# Nanobody variants against a Turicibacter dTTP/UTP pyrophosphatase

Target, dTTP/UTP pyrophosphatase from Turicibacter: MGIILASQSPRRKELLELAGIEHRVVVSAVDEVMDADLDVAGQVQDLAIQKACAVADLFESETVIGADTIVVCDGKILGKPKNEEDAFNTLKNLSGRKHQVMTGVSIINKEKELLTSFVNITDVEFYYVTDEWILNYIKSGEPMDKAGSYGIQGKGFELVKSISGDYYSVMGLPIAQLKRTLTHLNLI

Starting nanobody, numbered sequentially along the chain: EVQLLESGGGLVQPGGSLRLSCAASGRSFSTFNMAWFRQAPGKERELVSEINQFGYTNYADSVKGRFTISRDNSKNTLYLQMNSLKPEDTAVYYCNAITIYRKKLNKYWGQGTLVTVSS

Folding the sequences together gives this model.
């Protein structure tokens, strides 16, 4: 049976390709439900499960990978920017500071009655950046579809002073842990 | 159909240890994704540690090196060994299980066990 990535993220698709994992992309339009009783790590795990399950309901014999990535600073989730002003304010707030990137991953195959999930938490520290740099970065368009208004791989590389954890998880998918898990499950 | 029952909570001094247990009844939990959450008064439930059906574990940064999650599938029991306890570990600890059964997602919570760390 095949593997489905339940995500539209080009970076997650690229990471699966890097790992040599054949897959196809299918997403569901099911509204996500946040569980306000859970902390942010619990919420990202739950959302990854919801995304995988919504697709697995349609493809019960296939292995479905769901994922969700959030950026957390001072206990607050930093989502995708609503507009360029929001992106600017977010990047200015992160400048010269530490934050966390959390990626939840879920693997579901309903026919096999298989569910496995995990959360990767990676610490990221930014260099200080000027307002001019931020404005130019926003002009590139790169921040506009990314949690925390940045991407570590693209032009956002200039922001990153250090990371402690999994670089690929900051990109959107902890691909090494995911590949090891799929291998142990005999799904690849 | 599945019930989770936590035990092992209690009062302990800072630096002490406790071992929590979560017994599952109703079915084998060998395919379950198991976790410990905790909730201090006025706070959200915090994910403390998790262990999947294959034994892979994760820990919150606040407990790494001090807490150890484990499972014994033959006894349908999840454990949390808590060492070097601190006052900030005071909370109700909840056992959580998530699984696919008969092609449906099933989520289970225990009722919780109180851990109090104070001198």
């Amino acid at each position: 049976m095949g593997i489905i990535l339940a995500s539209q993220s080009p970076r997650r698709k690229e990471l699966l390709e890097l790992a040599g994992i054949e897959h196809r992309v299918v997403v569901s339009a099911v509204d996500e439900v946040m569980d306000a009783d859970l902390d942010v790590a619990g919420q990202v795990q739950d959302l990854a499960i919801q995304k995988a399950c919504a697709v697995a309901d349609l493809f019960e014999s296939e292995t479905v990978i769901g994922a969700d990535t959030i950026v957390v600073c001072d206990g607050k989730i930093l989502g995708k920017p609503k507009n360029e002003e929001d992106a600017f304010n977010t990047l200015k707030n992160l400048s010269g500071r530490k934050h966390q990137v959390m990626t939840g991953v879920s693997i579901i195959n309903k026919e096999k009655e298989l569910l496995t999930s995990f959360v990767n938490i990676t610490d990221v520290e930014f260099y200080y950046v000027t307002d001019e740099w931020i404005l130019n970065y926003i002009k590139s368009g790169e921040p506009m579809d990314k949690a925390g208004s940045y991407g570590i791989q693209g032009k956002g590389f200039e922001l990153v002073k250090s990371i402690s954890g999994d670089y690929y998880s900051v990109m959107g998918l902890p691909i090494a842990q995911l590949k090891r898990t799929l291998t142990h499950l005999n799904l690849i | 159909e599945v019930q989770l029952l936590e035990s092992g909570g209690g009062l302990v001094q800072p630096g002490g240890s406790l071992r929590l247990s979560c017994a599952a009844s109703g079915r084998s939990f060998s395919t379950f994704n198991m976790a410990w959450f905790r909730q201090a008064p006025g706070k959200e439930r915090e994910l403390v540690s998790e262990i999947n059906q294959f034994g892979y574990t994760n820990y919150a940064d606040s407990v790494k090196g001090r807490f150890t999650i484990s499972r014994d599938n033959s006894k349908n029991t999840l454990y949390l060994q808590m060492n070097s306890l601190k006052p900030e570990d005071t909370a109700v600890y909840y056992c959580n299980a998530i699984t696919i059964y008969r092609k449906k997602l099933n989520k289970y919570w225990g009722q919780g066990t109180l851990v109090t760390v104070s001198s």

All structures and outcomes below were computed, not measured.

## 1. Positions 103 and 104

Lys103→Arg with Lys104→Glu, both in CDR3, gave a poorer predicted binder than the starting baseline. Lys103 had formed a salt bridge with target Glu60 and a backbone hydrogen bond to target Lys110, which Lys104 only grazed. Arginine preserved the charge, but the variant could not be placed reliably, leaving the decline unexplained.

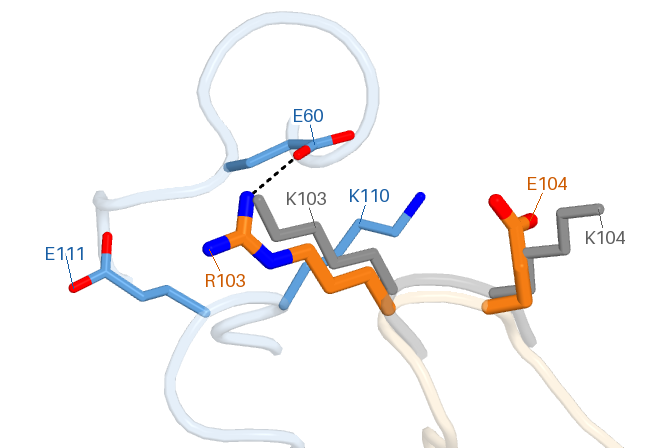
Lys103→Arg and Lys104→Glu near target Glu60, Lys110 and Glu111, with old side chains gray, new ones orange and target residues blue. In every panel, a dashed line is a polar contact in that particular model; the text counts only contacts that most of the models share.

## 2. Positions 52 and 103

Predicted affinity fell when Asn52→Phe in CDR2 accompanied Lys103→Arg. Asn52 had lain at the edge of target strand residues Thr116 and Ser117. An aromatic ring may have suited this polar spot badly, but no dependable complex was available to check.

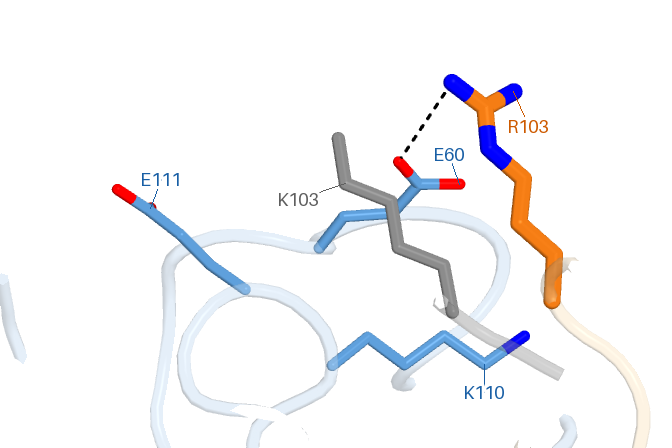
Lys103→Arg near target Glu60, Lys110 and Glu111.

## 3. Positions 56, 102 and 103

Tyr56→Asn, Arg102→Thr and Lys103→Asn together decreased predicted affinity. In CDR2, Tyr56 had packed against and hydrogen-bonded to target His184, while Arg102 had bonded to target Glu113 through the backbone. The mutations removed a ring and two positive charges, and the binding mode became uncertain.

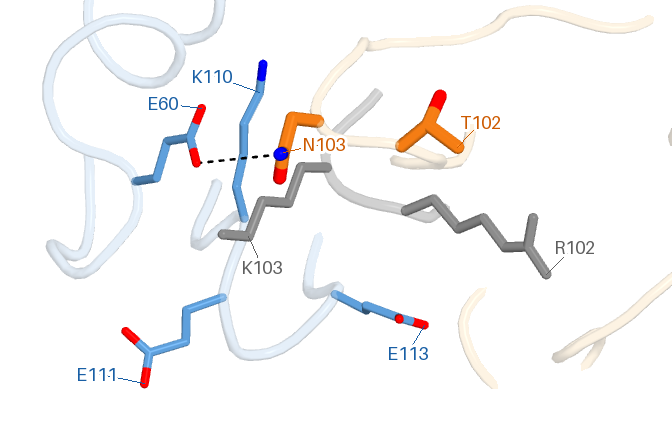
Lys103→Asn and Arg102→Thr near target Glu60, Lys110 and Glu113.

## 4. Positions 33 and 103

Asn33→Lys in CDR1, paired with Lys103→Arg, produced a poorer predicted binder. Asn33 had rested on target Leu115 and Thr116, hydrogen-bonding to the Leu115 backbone. A long, charged side chain may have fitted this uncharged stretch poorly, although no reliable structure emerged.

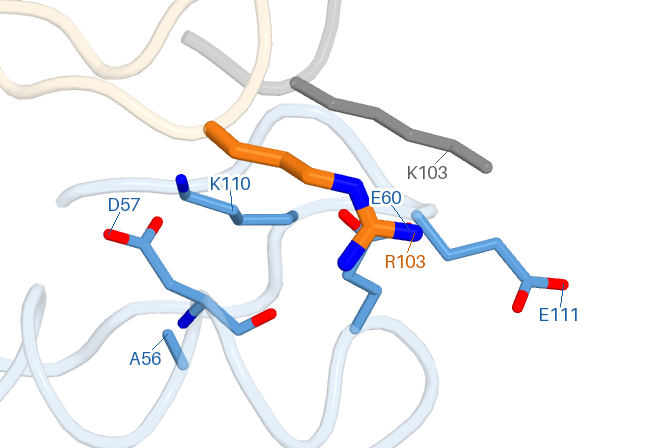
Lys103→Arg, laid onto the earlier design's pose, near target Asp57, Glu60 and Lys110.

## 5. Positions 33 and 103

With Asn33→Gln and Lys103→Arg, predicted affinity rose, and this variant became the baseline. Gln33 traded the Leu115 contact for hydrogen bonds to target Thr116 and the Ser117 backbone, while binder Gln53 took over the bond to Leu115. Arg103 reproduced the lysine's contacts, and framework Glu44 gained packing against target Leu38 and Asp39.

Only residue 33 differed from variant 4, so glutamine was preferred to lysine there, probably because its neutral amide could both donate and accept hydrogen bonds along the strand.

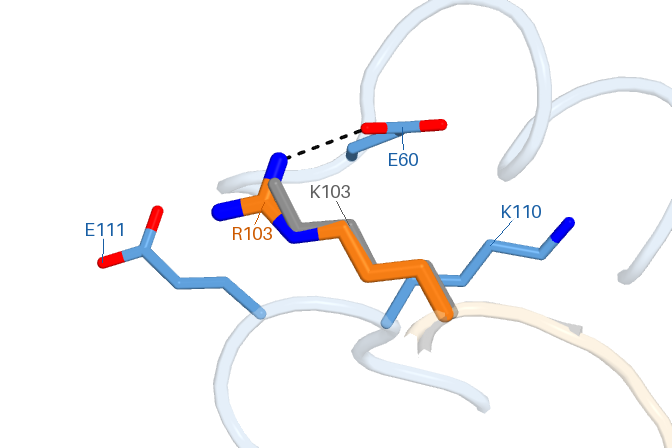
Lys103→Arg near target Glu60, Lys110 and Glu111.

## 6. Positions 104 and 106

The CDR3 mutations Lys104→Glu and Asn106→Gln gave a better predicted binder and were carried forward. Neither original residue had a persistent target contact in the baseline. Glu104 only brushed target Lys110, and Gln106 made no lasting contact. A more favorable charge near Lys110 may have helped, but Glu104 had also appeared in variant 1, so any benefit seemed to depend on context.

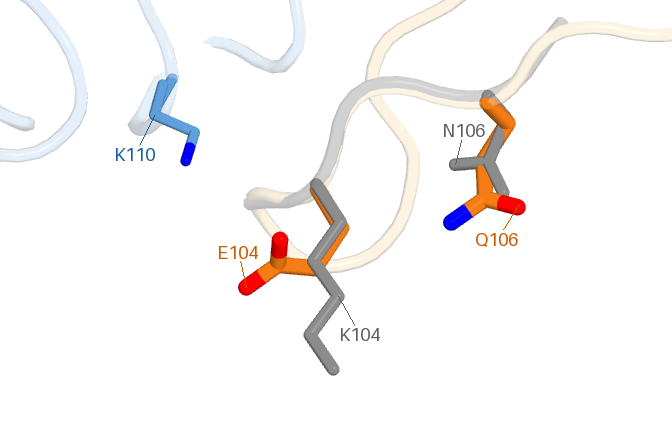
Lys104→Glu and Asn106→Gln with target Lys110.

## 7. Positions 100 and 103

Predicted affinity fell sharply with Ile100→Leu and Arg103→Gly in CDR3. Leu100 still packed against target Lys110, Glu113 and Leu115 but no longer reached Ile108. Gly103 kept the backbone bond to target Lys110, losing the Glu60 salt bridge and the packing on Lys110 and Glu111. Either mutation could have loosened the loop's hold.

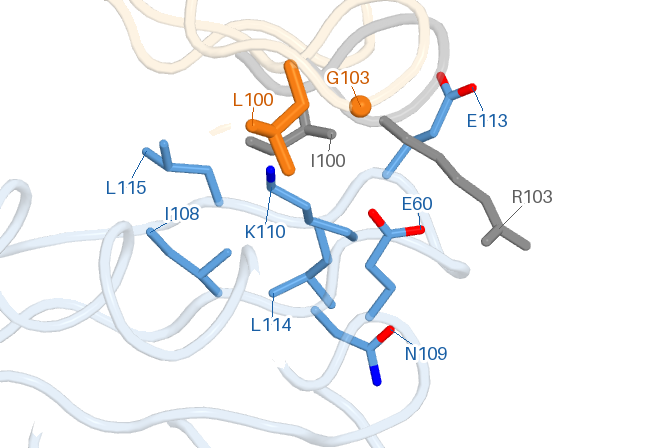
Ile100→Leu and Arg103→Gly near target Glu60, Ile108, Lys110 and Leu115.

## 8. Positions 56, 99 and 102

Tyr56→Ser, Thr99→Gly and Arg102→Gly increased predicted affinity, and all three entered the baseline. Ser56 gave up what had become a marginal contact with target His184. Gly99 lightly touched target Leu115, and Gly102 kept the backbone bond to target Glu113, which needed no side chain.

Binder Gln33 gained a hydrogen bond to target Ser117, Ile98 reached target Ile49, and Arg103 added a backbone bond to target Glu113. Framework Leu47 lost its bond to target Asp39, while Asp61 was no longer near the like-charged target Asp123. The flexible glycines may have let CDR3 settle more closely, though no mutation was tested alone.

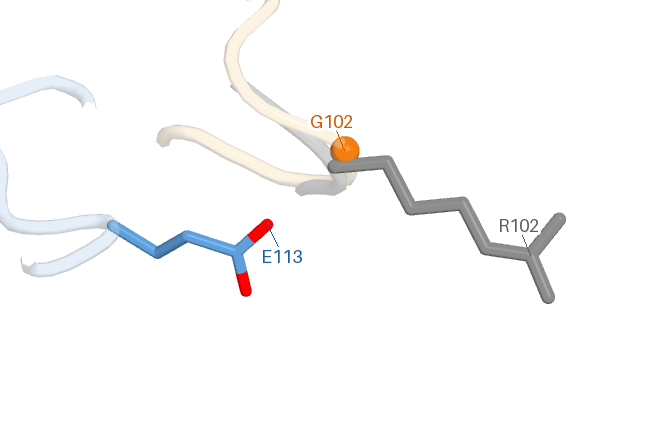
Arg102→Gly beside target Glu113.

## 9. Positions 102, 103 and 104

Gly102→Asn, Arg103→Trp and Glu104→Ser left predicted affinity essentially unchanged, and the baseline was retained. Asn102 preserved the backbone bond to target Glu113. Two salt bridges disappeared, from Arg103 to target Glu60 and from Glu104 to target Lys110. Trp103 packed against target Glu60, Lys110 and Glu111, so its broad ring may have compensated.

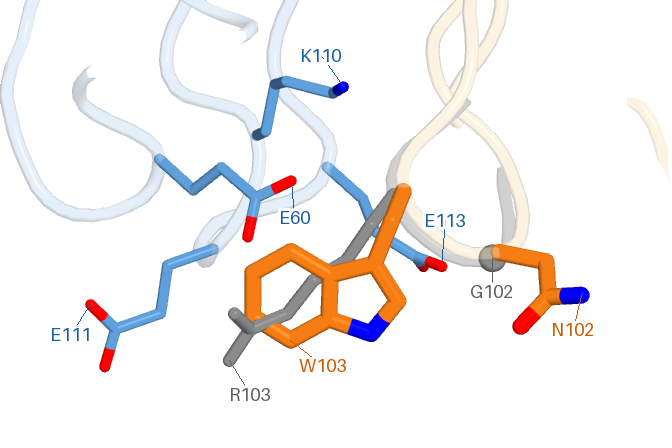
Arg103→Trp and Gly102→Asn near target Glu60, Lys110, Glu111 and Glu113.

## 10. Positions 33 and 54

Gln33→Phe with Phe54→Trp in CDR2 yielded a much poorer predicted binder. Phe33 lay against target Ser117 but could not replace glutamine's two hydrogen bonds to it. Trp54 added target His184 to the existing Leu185 contact, yet binder Ile98 and Leu105 both lost target Ile49. The extra aromatic bulk apparently did not offset these losses.

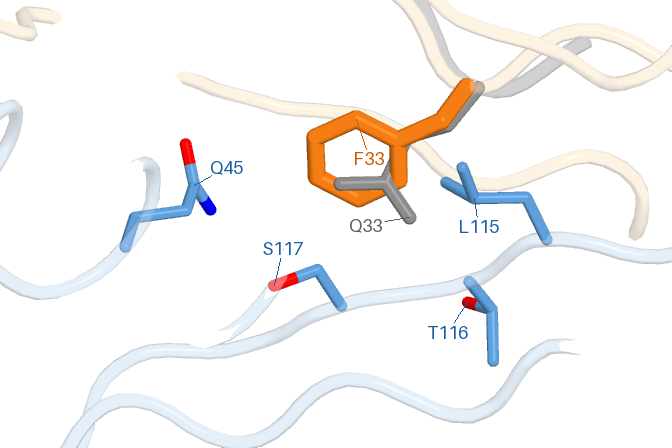
Gln33→Phe near target Gln45, Leu115, Thr116 and Ser117.

## 11. Positions 103 and 105

Arg103→Asn and Leu105→Pro caused a large decrease in predicted affinity. The nanobody adopted a different pose, with Asn103 bonding to the target Val119 backbone, away from Glu60 and Lys110. Leu105 had covered target helix residues Ile49 and Cys53, whereas Pro105 made no lasting contact. Losing both anchors, perhaps with proline constraining the loop, plausibly caused the shift.

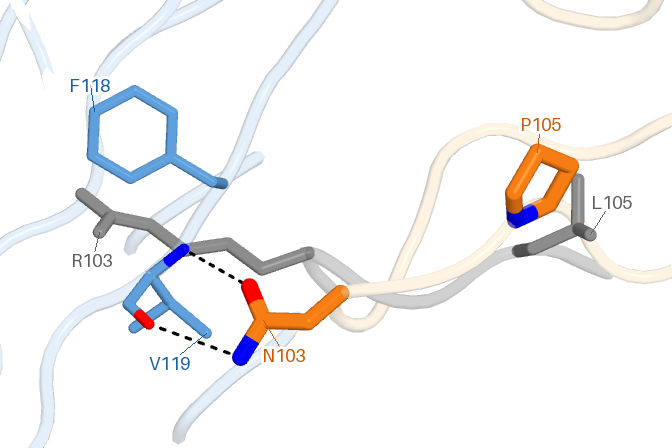
Arg103→Asn and Leu105→Pro, with the old binder laid onto the new pose, near target Phe118 and Val119.

## 12. Positions 101 and 103

Predicted affinity held about level with Tyr101→Leu and Arg103→Lys, so neither was adopted. CDR3 residue 101 only skimmed target Glu113 in either form. Lys103 maintained the salt bridge to target Glu60 and the backbone bond to Lys110, suggesting that either long, positive side chain served here.

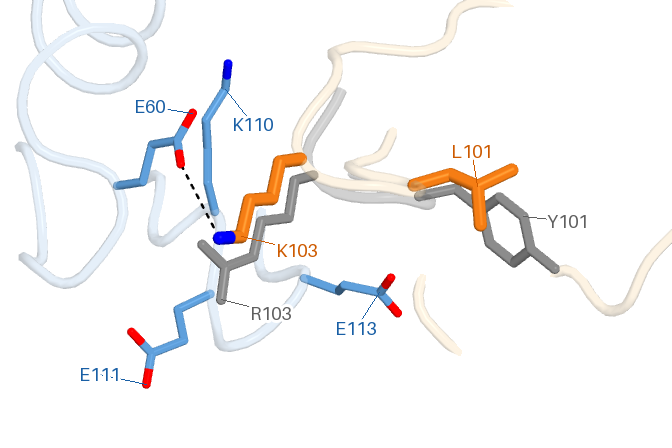
Arg103→Lys and Tyr101→Leu near target Glu60, Lys110 and Glu113.

## 13. Positions 33, 50 and 52

Combining Gln33→Thr, Glu50→Lys and Asn52→Tyr made a far poorer predicted binder, with no reliable placement. Gln33 had hydrogen-bonded to target Ser117 and CDR2 residue Glu50 to target Gln45, while Asn52 grazed target Thr116. Shortening, charge reversal and added bulk may each have disturbed this polar patch.

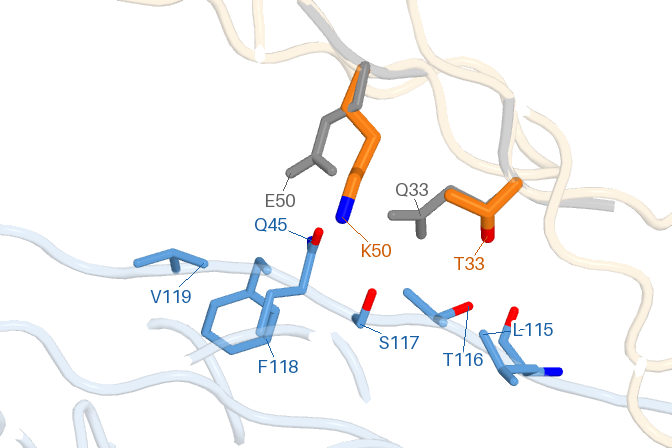
Gln33→Thr and Glu50→Lys, laid onto the earlier design's pose, near target Gln45, Thr116 and Ser117.

## 14. Positions 58, 100 and 103

Predicted affinity fell steeply with Asn58→Asp, Ile100→Ala and Arg103→Leu. Asn58 in CDR2 had only marginally contacted target Val119. Alanine was probably too small to fill Ile100's place against target Ile108 and Leu115, and leucine could not form a salt bridge with target Glu60. The modelled complex was too uncertain to confirm either explanation.

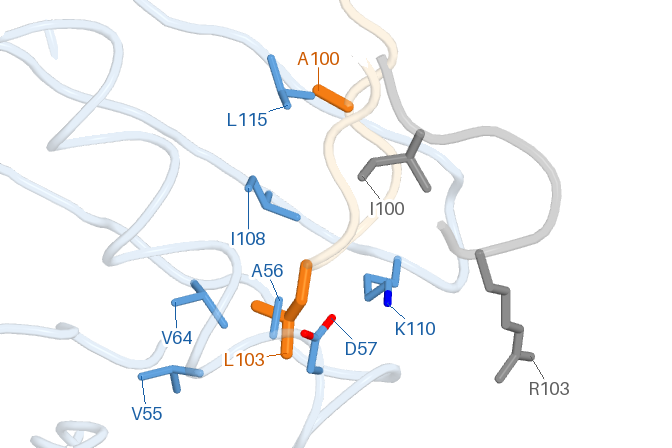
Ile100→Ala and Arg103→Leu, laid onto the earlier design's pose, near target Ile108, Lys110 and Leu115.

## 15. Positions 33 and 102

Gln33→Asn and Gly102→Arg, both reversions to starting residues, greatly decreased predicted affinity. The shorter Asn33 returned to the target Leu115 backbone, giving up both Ser117 bonds. Arg102 kept its backbone bond to target Glu113, but Arg103 lost its own, and binder Glu50 lost its bond to target Gln45. The thinner hydrogen-bond network may have contributed.

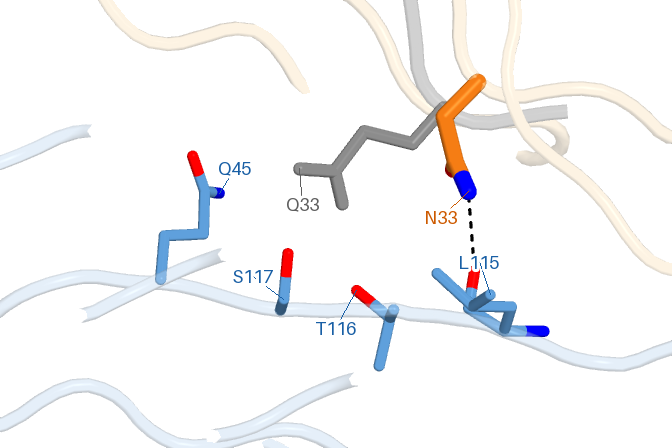
Gln33→Asn near target Gln45, Leu115 and Ser117.

## 16. Positions 101 and 103

The variant carrying Tyr101→Phe and Arg103→Tyr was a much poorer predicted binder and had no well-defined pose. Tyr101 had been peripheral, so losing Arg103's contacts with target Glu60, Lys110 and Glu111 seemed the likelier cause. However, tryptophan had been tolerated at 103 in variant 9, so lost charge alone was an incomplete explanation.

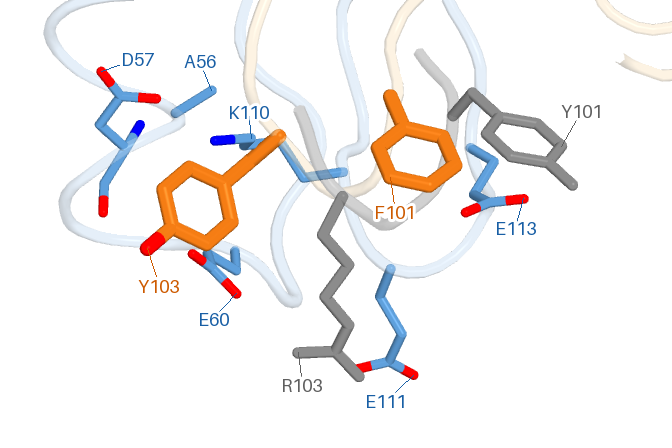
Arg103→Tyr and Tyr101→Phe, laid onto the earlier design's pose, near target Glu60, Lys110 and Glu113.

## 17. Positions 54, 100 and 105

Phe54→Trp, Ile100→Leu and Leu105→Gly lowered predicted affinity substantially. The pose changed, and residue 54 moved from target Leu185 to Glu113, Leu114 and Leu115. Neither Leu100 nor Gly105 kept a stable target contact, consistent with the original side chains having helped hold CDR3 in place.

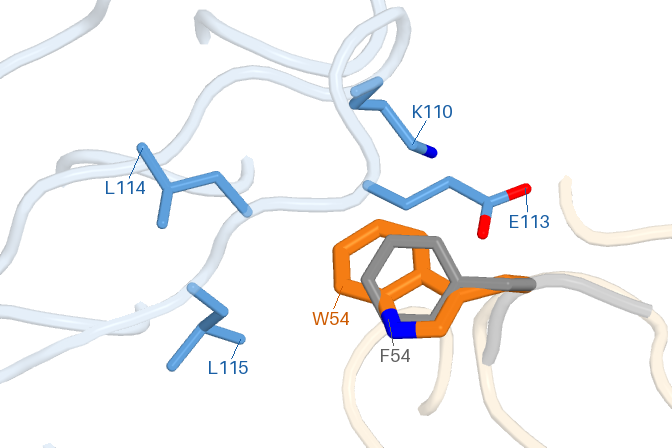
Phe54→Trp, with the old binder laid onto the new pose, near target Glu113, Leu114 and Leu115.

## 18. Positions 33, 102 and 103

With Gln33→Asn, Gly102→Arg and Arg103→Lys, predicted affinity stayed roughly the same, and the baseline stood. Asn33 again bonded to target Leu115 instead of Ser117, and Glu50 lost target Gln45. Arg102 kept its backbone bond to target Glu113, Lys103 preserved the Glu60 salt bridge, and binder Gln53 gained a bond to the Glu113 backbone.

Only residue 103 differed from variant 15, so lysine suited this background much better than arginine, for reasons the contacts did not settle.

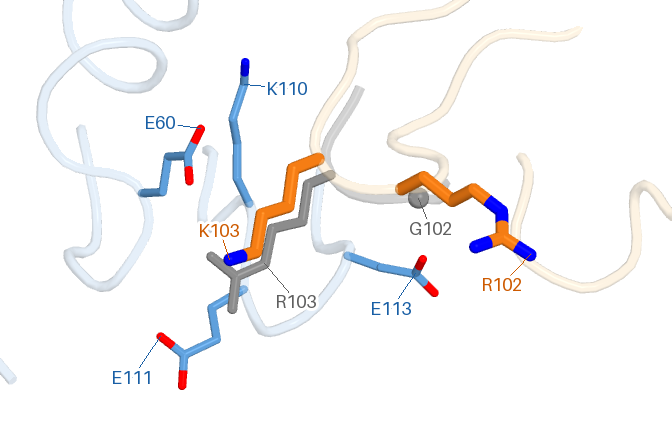
Arg103→Lys and Gly102→Arg near target Glu60, Lys110 and Glu113.

## Final design and target preferences

Variant 8 was the best design overall, a far better predicted binder than the start, with a confidently modelled interface. It carried Asn33→Gln, Tyr56→Ser, Thr99→Gly, Arg102→Gly, Lys103→Arg, Lys104→Glu and Asn106→Gln.

Final sequence: EVQLLESGGGLVQPGGSLRLSCAASGRSFSTFQMAWFRQAPGKERELVSEINQFGSTNYADSVKGRFTISRDNSKNTLYLQMNSLKPEDTAVYYCNAIGIYGRELQKYWGQGTLVTVSS

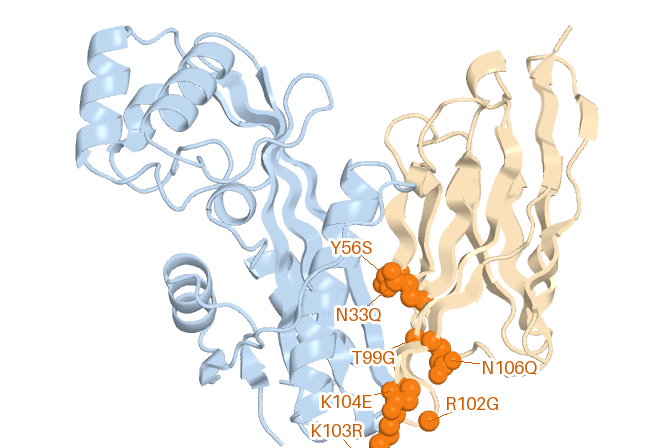
The final complex, with the target pale blue, the binder pale orange and side chains differing from the start as orange spheres.

The predictions favored hydrophobic CDR3 anchors: Ile100 against target Ile108 and Leu115, Leu105 against Ile49 and Cys53, and Ile98 against Ile49 and Leu115. They also favored a long, positive residue at binder position 103 facing target Glu60, although tryptophan was tolerated in one combination. Binder Glu104 and Lys107 complemented target Lys110 and Asp46, while position 102 contributed through its backbone.

Along the target's Leu115–Ser117 strand, neutral amides at binder positions 33 and 53 supplied hydrogen bonds, with glutamine at 33 reaching Ser117. Binder Glu50 bonded to target Gln45, Phe54 covered target Leu185, and framework residues 37, 44–46 and 109 held the target's Asp37–Asp39 loop.

Mutations to avoid, judging from combinations with lower predicted affinity, were replacement of Ile100 or Leu105; glycine, asparagine, leucine or tyrosine at 103; lysine, phenylalanine or threonine at 33; aromatic residues at 52; and tryptophan at 54.